# Editing a nanobody against Holliday junction resolvase

Target, Holliday junction resolvase: MMKYSKRKGYLAERKVRMILNKHGWTTVRSGGSLGSADLVCLWRGRCILIQVKSTSKSALYTSRIPKEIQGFPLYVVVDFGYGNIRVFKPGEKATESGGVPLSKFLKTFKTAVNSA

Starting nanobody, numbered sequentially along the chain: QVQLVESGGGSVQPGGSLRLSCVVSGYTFRVYFTGWFRQVPGKGLEWVSGINRKTGNTYYADSVKGRFTISQDNAKNTVYLQMNSLKPEDTAMYYCAAFVRGPDYYVATVYWGKGTQVTVSS

Folding the sequences together gives this model.
């Protein structure tokens, strides 16, 4: 069970990294050193931290995940399976229909950052 | 704007030591976190270590923990990476990065140095 759960988490992280890479982001694993964060994500001089979760359930609570680590905002990315990968802020109840799909989040993020 | 200059790279034998320095200049008061990354040619960027400027908290990738020590001298705006027990797999270009807090979307801005080469071979 531990190995199965660890493998499922690894696969979800790999999917998230592939999507980020396709959108021009460089992803760097934190190596367990940045608390809850799994990935350091870099794009055009910008950085966000991501924690990746996977679940077979329709919902996941994120209340124990910190909102930021050392001044870096943290986003929670949940792989619900079947290509449904969604972005949440810590503290939100993560559901299959809630939050923002990862690809849309990245497109909206690029637009907002360029306008700012 | 923030500028970074790395130094201290070089060639050493396995088991040797090197000390990298990163001098940070410009709007340094905006820097809240400084880190080291490395890249082997043809491979992806790898996180190495980081330090929070205000708290002094330090962070290490598992691959370097116990062998590398990050430290800072804020009076000199300099971050150091002491690398002990060096292995051939530590061979890479080492980059210093400074993180500045952004005002919106909770996004950090990252400034990079040009890198300093570390080569570990017998």
């Amino acid at each position: 069970m531990m190995k199965y759960s660890k493998r499922k988490g690894y696969l979800a992280e790999r999917k998230v990294r592939m999507i980020l890479n396709k959108h021009g982001w460089t992803t760097v694993r934190s190596g367990g050193s940045l608390g809850s964060a799994d990935l350091v994500c870099l794009w055009r001089g910008r950085c966000i931290l991501i924690q990746v979760k996977s679940t077979s359930k329709s919902a996941l609570y994120t209340s124990r995940i910190p909102k930021e680590i050392q001044g870096f905002p943290l986003y929670v990315v949940v792989d619900f399976g079947y290509g449904n990968i969604r972005v949440f802020k810590p503290g939100e109840k993560a559901t299959e229909s809630g939050g923002v799909p990862l690809s849309k989040f990245l497109k909206t993020f690029k637009t907002a950052v360029n306008s700012a | 704007q923030v500028q970074l200059v790395e130094s201290g790279g070089g060639s050493v034998q396995p088991g040797g030591s090197l000390r990298l320095s990163c001098v940070v200049s410009g709007y340094t008061f905006r820097v809240y976190f400084t880190g080291w990354f490395r890249q082997v040619p043809g491979k992806g960027l790898e996180w190495v270590s980081g330090i929070n400027r205000k708290t002094g908290n330090t962070y290490y990738a598992d691959s370097v923990k116990g062998r590398f020590t990050i430290s800072q001298d804020n009076a000199k705006n300099t971050v150091y990476l002491q690398m002990n027990s060096l292995k051939p797999e530590d061979t890479a270009m080492y980059y210093c990065a400074a993180f500045v807090r952004g005002p919106d979307y909770y996004v950090a801005t990252v400034y990079w140095g040009k890198g300093t080469q570390v080569t570990v071979s017998s």

All structures and outcomes described here are computed predictions, unverified by measurement.

## Trial 1: Ala108→Gly

Swapping in Ala108→Gly was predicted to weaken binding relative to the starting design. In the binder's CDR3, Ala108 had made a backbone-to-backbone hydrogen bond with target Cys47 and rested against target Phe72. With glycine, no reliable binding mode emerged, perhaps because losing the methyl group both removed packing and loosened the backbone. The starting design remained the current lead.

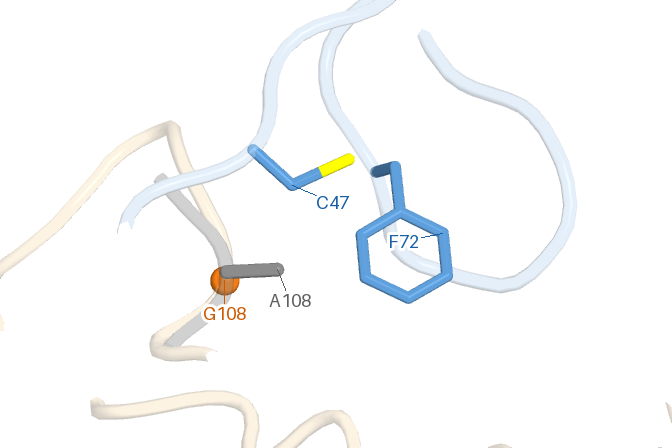
Ala108→Gly beside target Cys47 and Phe72, with the old side chain gray, the new residue orange and target residues blue. The close-ups each come from a single predicted structure, whose polar contacts are dashed; the text follows the consensus of the predictions, so the two can differ.

## Trial 2: Asp104→Met and Val110→Ile

The form carrying Asp104→Met and Val110→Ile, both in CDR3, was predicted to grip the target far less tightly. Binder Asp104 had lacked a consistent partner, whereas Val110 had lain against target Gly45, their backbones hydrogen-bonded. The variant could not be placed with confidence, and this trial did not separate the edits. Neither was kept.

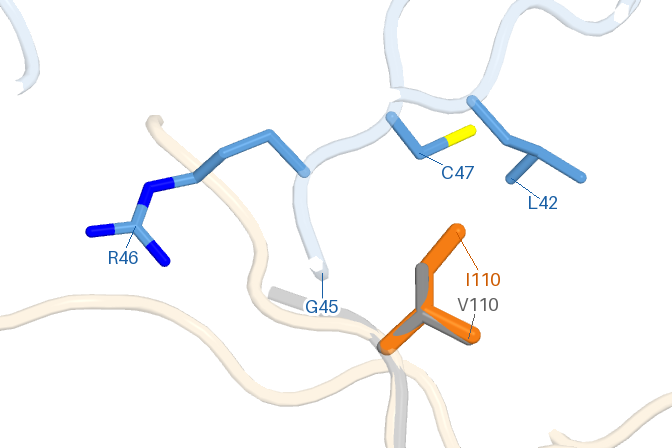
Val110→Ile, superimposed on the earlier design's pose, with target Leu42, Gly45, Arg46 and Cys47.

## Trial 3: Tyr59→Gln and Tyr106→Met

Against the target, the variant with Tyr59→Gln and Tyr106→Met was predicted to perform far better than the current lead. In CDR2, Gln59 still touched target Ser33, Leu34 and Gln70, though without tyrosine's hydrogen bond to Gln70. In CDR3, Tyr106 had only grazed target Pro73, while Met106 formed a backbone hydrogen bond to target Tyr75.

Elsewhere, binder Asp62 gained a backbone hydrogen bond with target Gly31, and binder Arg101 and Val107 met target Gly71 and Cys47, respectively. This suggests that the whole nanobody settled more snugly, though neither edit alone can be credited. Both were carried forward.

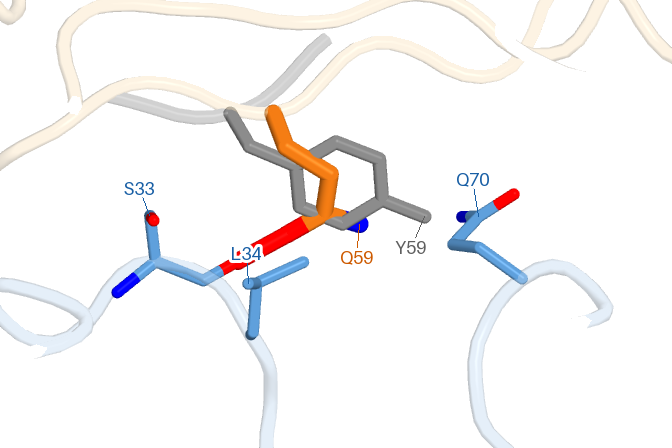
Tyr59→Gln with target Ser33, Leu34 and Gln70.

## Trial 4: Val110→Gln

With Val110→Gln, the modelled interaction lost much of the current lead's strength. Binder Val110 had contacted target Gly45 and Cys47, bonding to the Gly45 backbone, but glutamine yielded no dependable pose. A longer, polar side chain may support that backbone pairing less well than compact valine, which stayed.

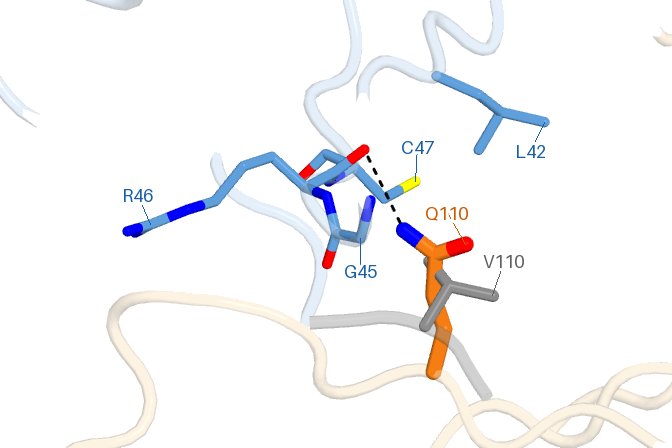
Val110→Gln with target Leu42, Gly45, Arg46 and Cys47.

## Trial 5: Gln59→Tyr and Val107→Glu

Together, Gln59→Tyr and Val107→Glu were expected to leave the nanobody far less able to bind. Binder Tyr59 recovered its hydrogen bond to target Gln70 but left Ser33. In CDR3, Glu107 formed a salt bridge with target Arg46 and still touched target Phe109, but lost valine's contacts with target Cys47 and Ile48. Binder Tyr32 gained a hydrogen bond to target Gly71, while binder Asp62 lost its bond to Gly31.

A charge may be costly on this partly hydrophobic patch, although the reversion at 59 could also be responsible. Both edits were dropped.

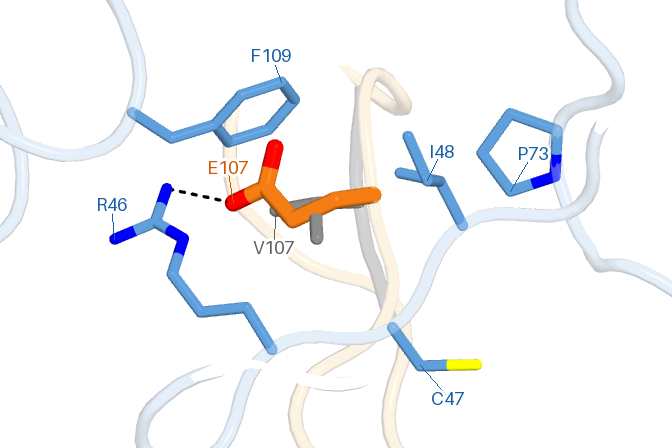
Val107→Glu with target Arg46, Cys47, Ile48, Pro73 and Phe109.

## Trial 6: Ala108→Gly

For Ala108→Gly, now made on the current lead from trial 3, predicted affinity fell sharply. Alanine had again paired with the backbone of target Cys47 and touched Phe72, and glycine again left the pose uncertain. The contacts gained elsewhere apparently could not compensate, and alanine was retained.

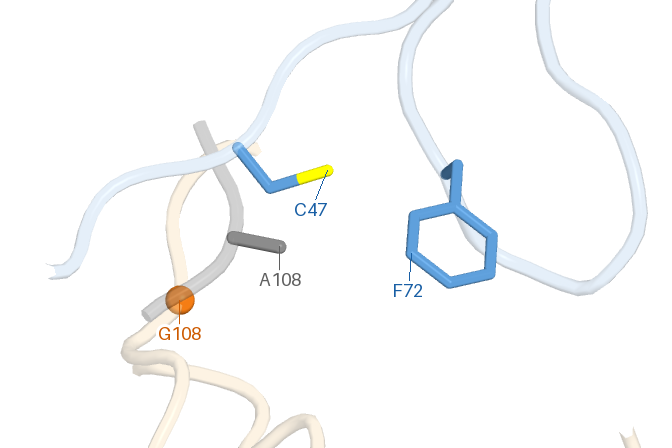
Ala108→Gly, superimposed on the earlier design's pose, with target Cys47 and Phe72.

## Trial 7: Phe33→Leu

Introducing Phe33→Leu in CDR1 was predicted to make a much weaker binder. Leucine reached the same target residues, Gln70 and Phe72, and binder Gln59 gained a hydrogen bond to the backbone of target Ser33. However, binder Asn52 and Asp62 lost their bonds to target Gln70 and Gly31. The broad aromatic ring probably set a spacing that leucine could not maintain. Phenylalanine stayed.

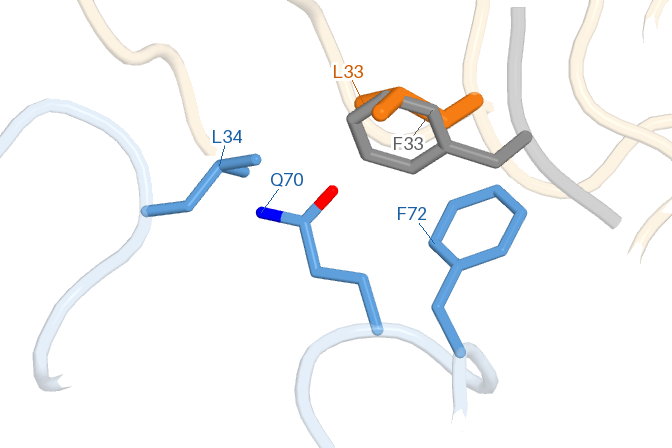
Phe33→Leu with target Leu34, Gln70 and Phe72.

## Trial 8: Tyr32→Phe

The Tyr32→Phe form was predicted to grip the target more tightly. This CDR1 ring had lain against target Gly71 and Phe72, and without its hydroxyl it also reached Gln70. Binder Val107 and Val110 both lost contact with target Cys47. A less polar ring may sit more comfortably on this target loop, having no hydroxyl to strip of water. The variant became the current lead.

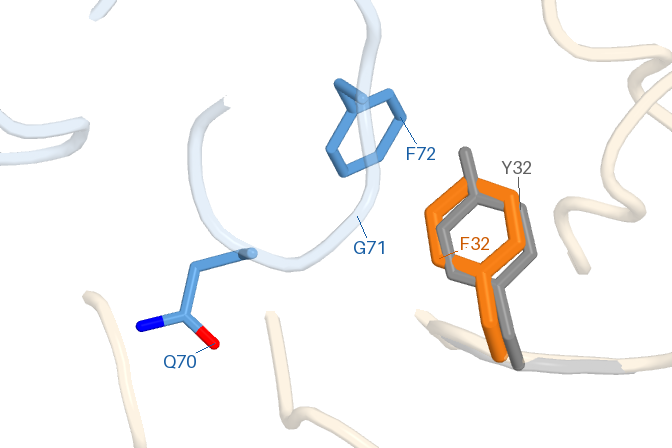
Tyr32→Phe with target Gln70, Gly71 and Phe72.

## Trial 9: Val110→Ile

The Val110→Ile variant, this time a single edit, performed worse in the prediction than the current lead. Isoleucine preserved valine's contact and backbone bond with target Gly45, and added contacts with target Leu42, Arg46 and Cys47. Those additions do not explain the decline, though the extra bulk may have crowded the site. The edit was discarded.

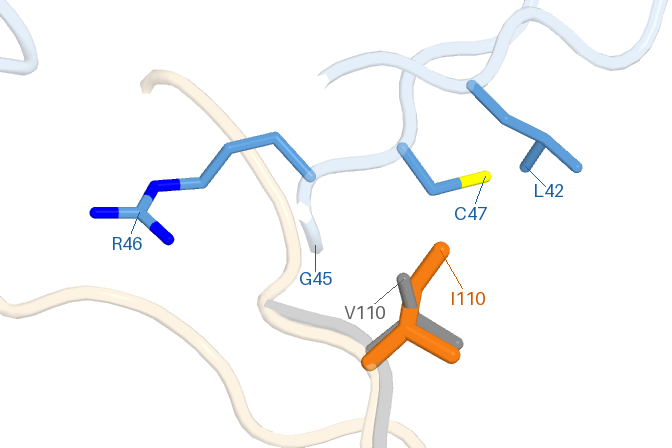
Val110→Ile with target Leu42, Gly45, Arg46 and Cys47.

## Trial 10: Gln59→Lys and Arg101→Leu

With Gln59→Lys and Arg101→Leu, the computed interaction lost a great deal of strength. Binder Lys59 retained contact with target Ser33, Leu34 and Gln70, and binder Asn52 gained a bond to the Gln70 backbone. In CDR3, Arg101 had made a salt bridge with target Glu68 and hydrogen-bonded to the backbone of Gly71, whereas leucine only touched target Pro73. Losing those polar links is a plausible cause, but it was not isolated. Neither edit survived.

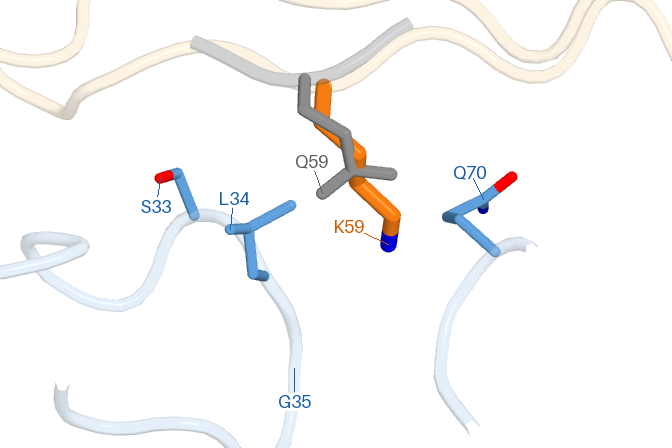
Gln59→Lys with target Ser33, Leu34, Gly35 and Gln70.

## Trial 11: Val110→Arg

Val110→Arg was expected to leave the nanobody much less able to bind. The backbone bond to target Gly45 persisted, but the packing there disappeared, and binder framework residue Trp112 parted from target Leu42. Like glutamine and isoleucine, arginine may simply have been too large here. The current lead was unchanged.

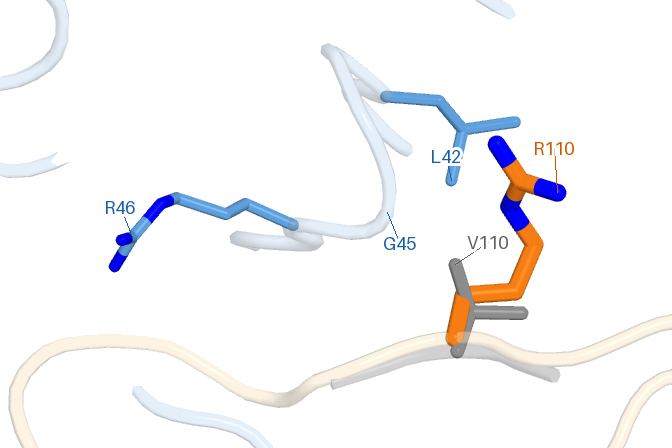
Val110→Arg with target Leu42, Gly45 and Arg46.

## Trial 12: Phe99→Tyr and Ala108→Tyr

For the variant combining Phe99→Tyr and Ala108→Tyr, predicted affinity dropped steeply. Both original CDR3 residues had contacted target Cys47 and Phe72, and with the tyrosines no trustworthy pose was found. An extra ring and two hydroxyls may have overfilled this shared nonpolar patch, though each edit's share is unknown. Both were rejected.

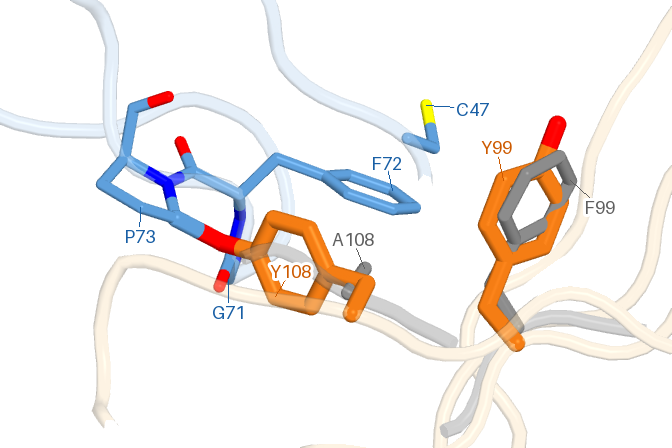
Ala108→Tyr and Phe99→Tyr with target Cys47, Gly71, Phe72 and Pro73.

## Trial 13: Ala108→Phe

Swapping in Ala108→Phe gave a far weaker predicted binder. Phenylalanine kept alanine's interactions and added packing against target Cys47 and Pro73, and binder Met106 also reached Pro73. Yet binder Phe32 lost target Gln70, and binder Arg101 lost its Glu68 salt bridge and its packing against Gly71. The ring likely wedged its neighbours away from the target. Alanine stayed.

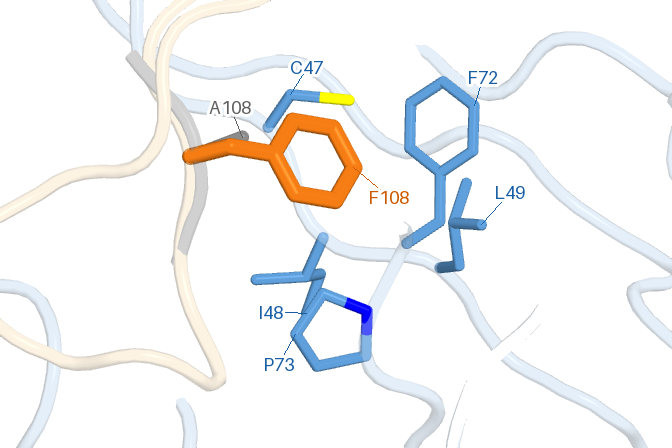
Ala108→Phe with target Cys47, Ile48, Leu49, Phe72 and Pro73.

## Trial 14: Met106→Gln

The Met106→Gln form was predicted to hold the target about as tightly as the current lead. Both binder residues made the same backbone hydrogen bond to target Tyr75, which may explain why one flexible side chain could stand in for another. Methionine was retained.

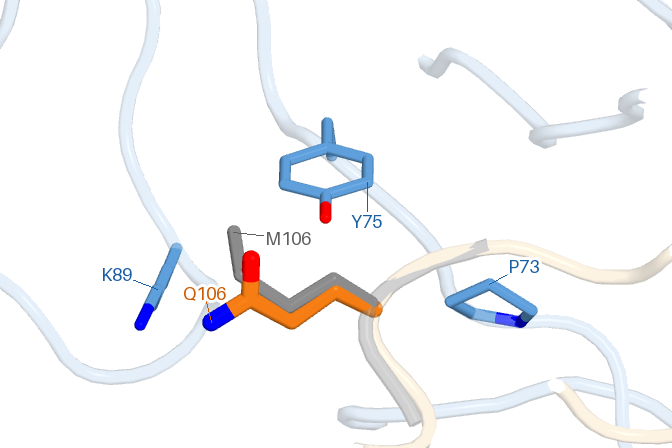
Met106→Gln with target Pro73, Tyr75 and Lys89.

## Trial 15: Phe32→Leu and Arg101→Pro

Against the target, the variant with Phe32→Leu and Arg101→Pro was predicted to fare far worse than the current lead. Binder Phe32 and Arg101 had together held the target loop spanning Glu68 to Phe72, and their replacements gave no well-defined complex. Leucine removed a ring, while proline removed a charge and constrained the CDR3 backbone. Either could have mattered, and neither was kept.

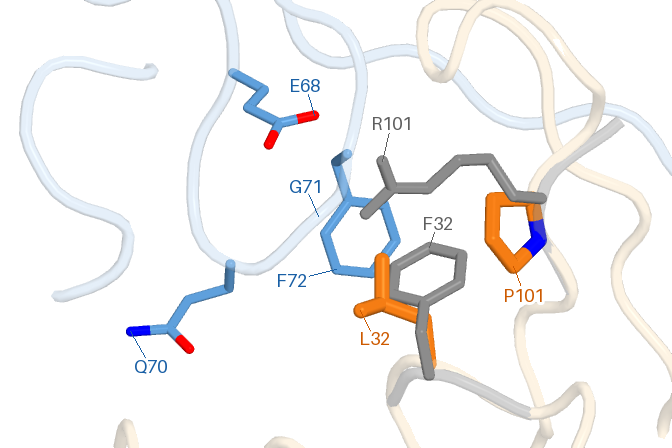
Phe32→Leu and Arg101→Pro, superimposed on the earlier design's pose, with target Glu68, Gln70, Gly71 and Phe72.

## Trial 16: Val107→Tyr

With Val107→Tyr, the modelled interaction gained strength over the current lead. Tyrosine kept valine's contacts with target Arg46 and Phe109, gave up Ile48 and reached target Val113. Binder Met106 also came against Phe109. The longer aromatic side chain probably covered more of the hydrophobic face of this target helix. The edit was carried forward.

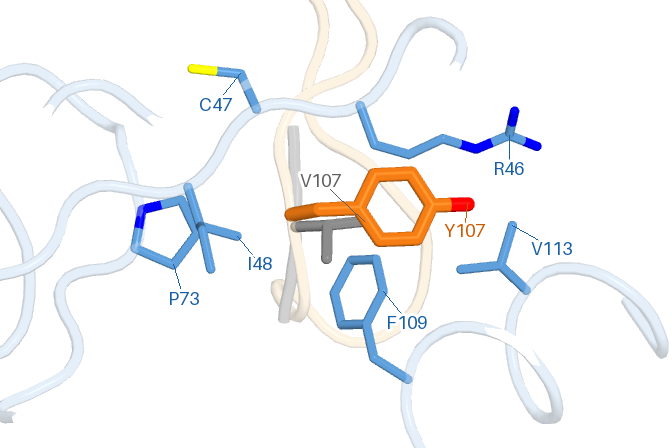
Val107→Tyr with target Arg46, Cys47, Ile48, Pro73, Phe109 and Val113.

## What this target wants from a binder

The best design overall carried Tyr32→Phe, Tyr59→Gln, Tyr106→Met and Val107→Tyr. Its interface was confidently modelled, and it was predicted to bind far better than the start.

Final nanobody: QVQLVESGGGSVQPGGSLRLSCVVSGYTFRVFFTGWFRQVPGKGLEWVSGINRKTGNTQYADSVKGRFTISQDNAKNTVYLQMNSLKPEDTAMYYCAAFVRGPDYMYATVYWGKGTQVTVSS

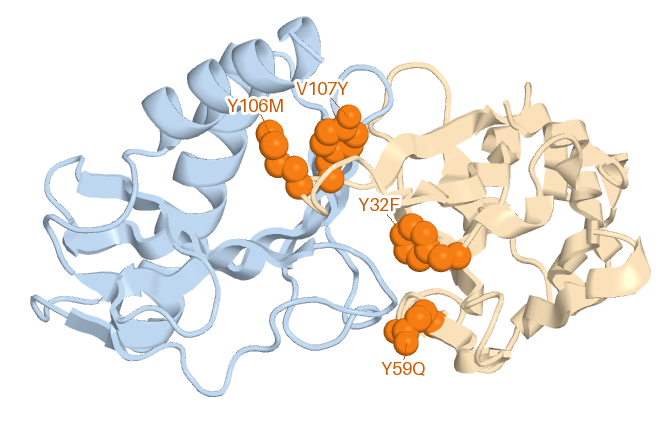
The whole final complex, with the target pale blue, the binder pale orange and side chains that differ from the start as orange spheres.

The predictions favor phenylalanines at binder positions 32 and 33, against the target's Gln70–Phe72 loop, with binder Phe99 alongside and Arg101 pairing with target Glu68, although those last two were never varied alone. They also favor small residues where CDR3 bonds to the target backbone: alanine at 108, opposite Cys47, and valine at 110, opposite Gly45.

Toward the target helix, the preference is for tyrosine at binder position 107, while 106 accepts methionine or glutamine. Binder Gln59 is supported only as part of a pair. The unedited framework contributes too, with Phe37, Leu45, Trp47 and Trp112 covering target Val28, Leu34 and Leu42.

The predictions argue against glycine or a ring at binder position 108, larger residues at 110, leucine at 33 and, less certainly, glutamate at 107 or removal of Arg101. Extra contacts at an edited residue were no guarantee of stronger predicted binding, particularly when its neighbours lost theirs.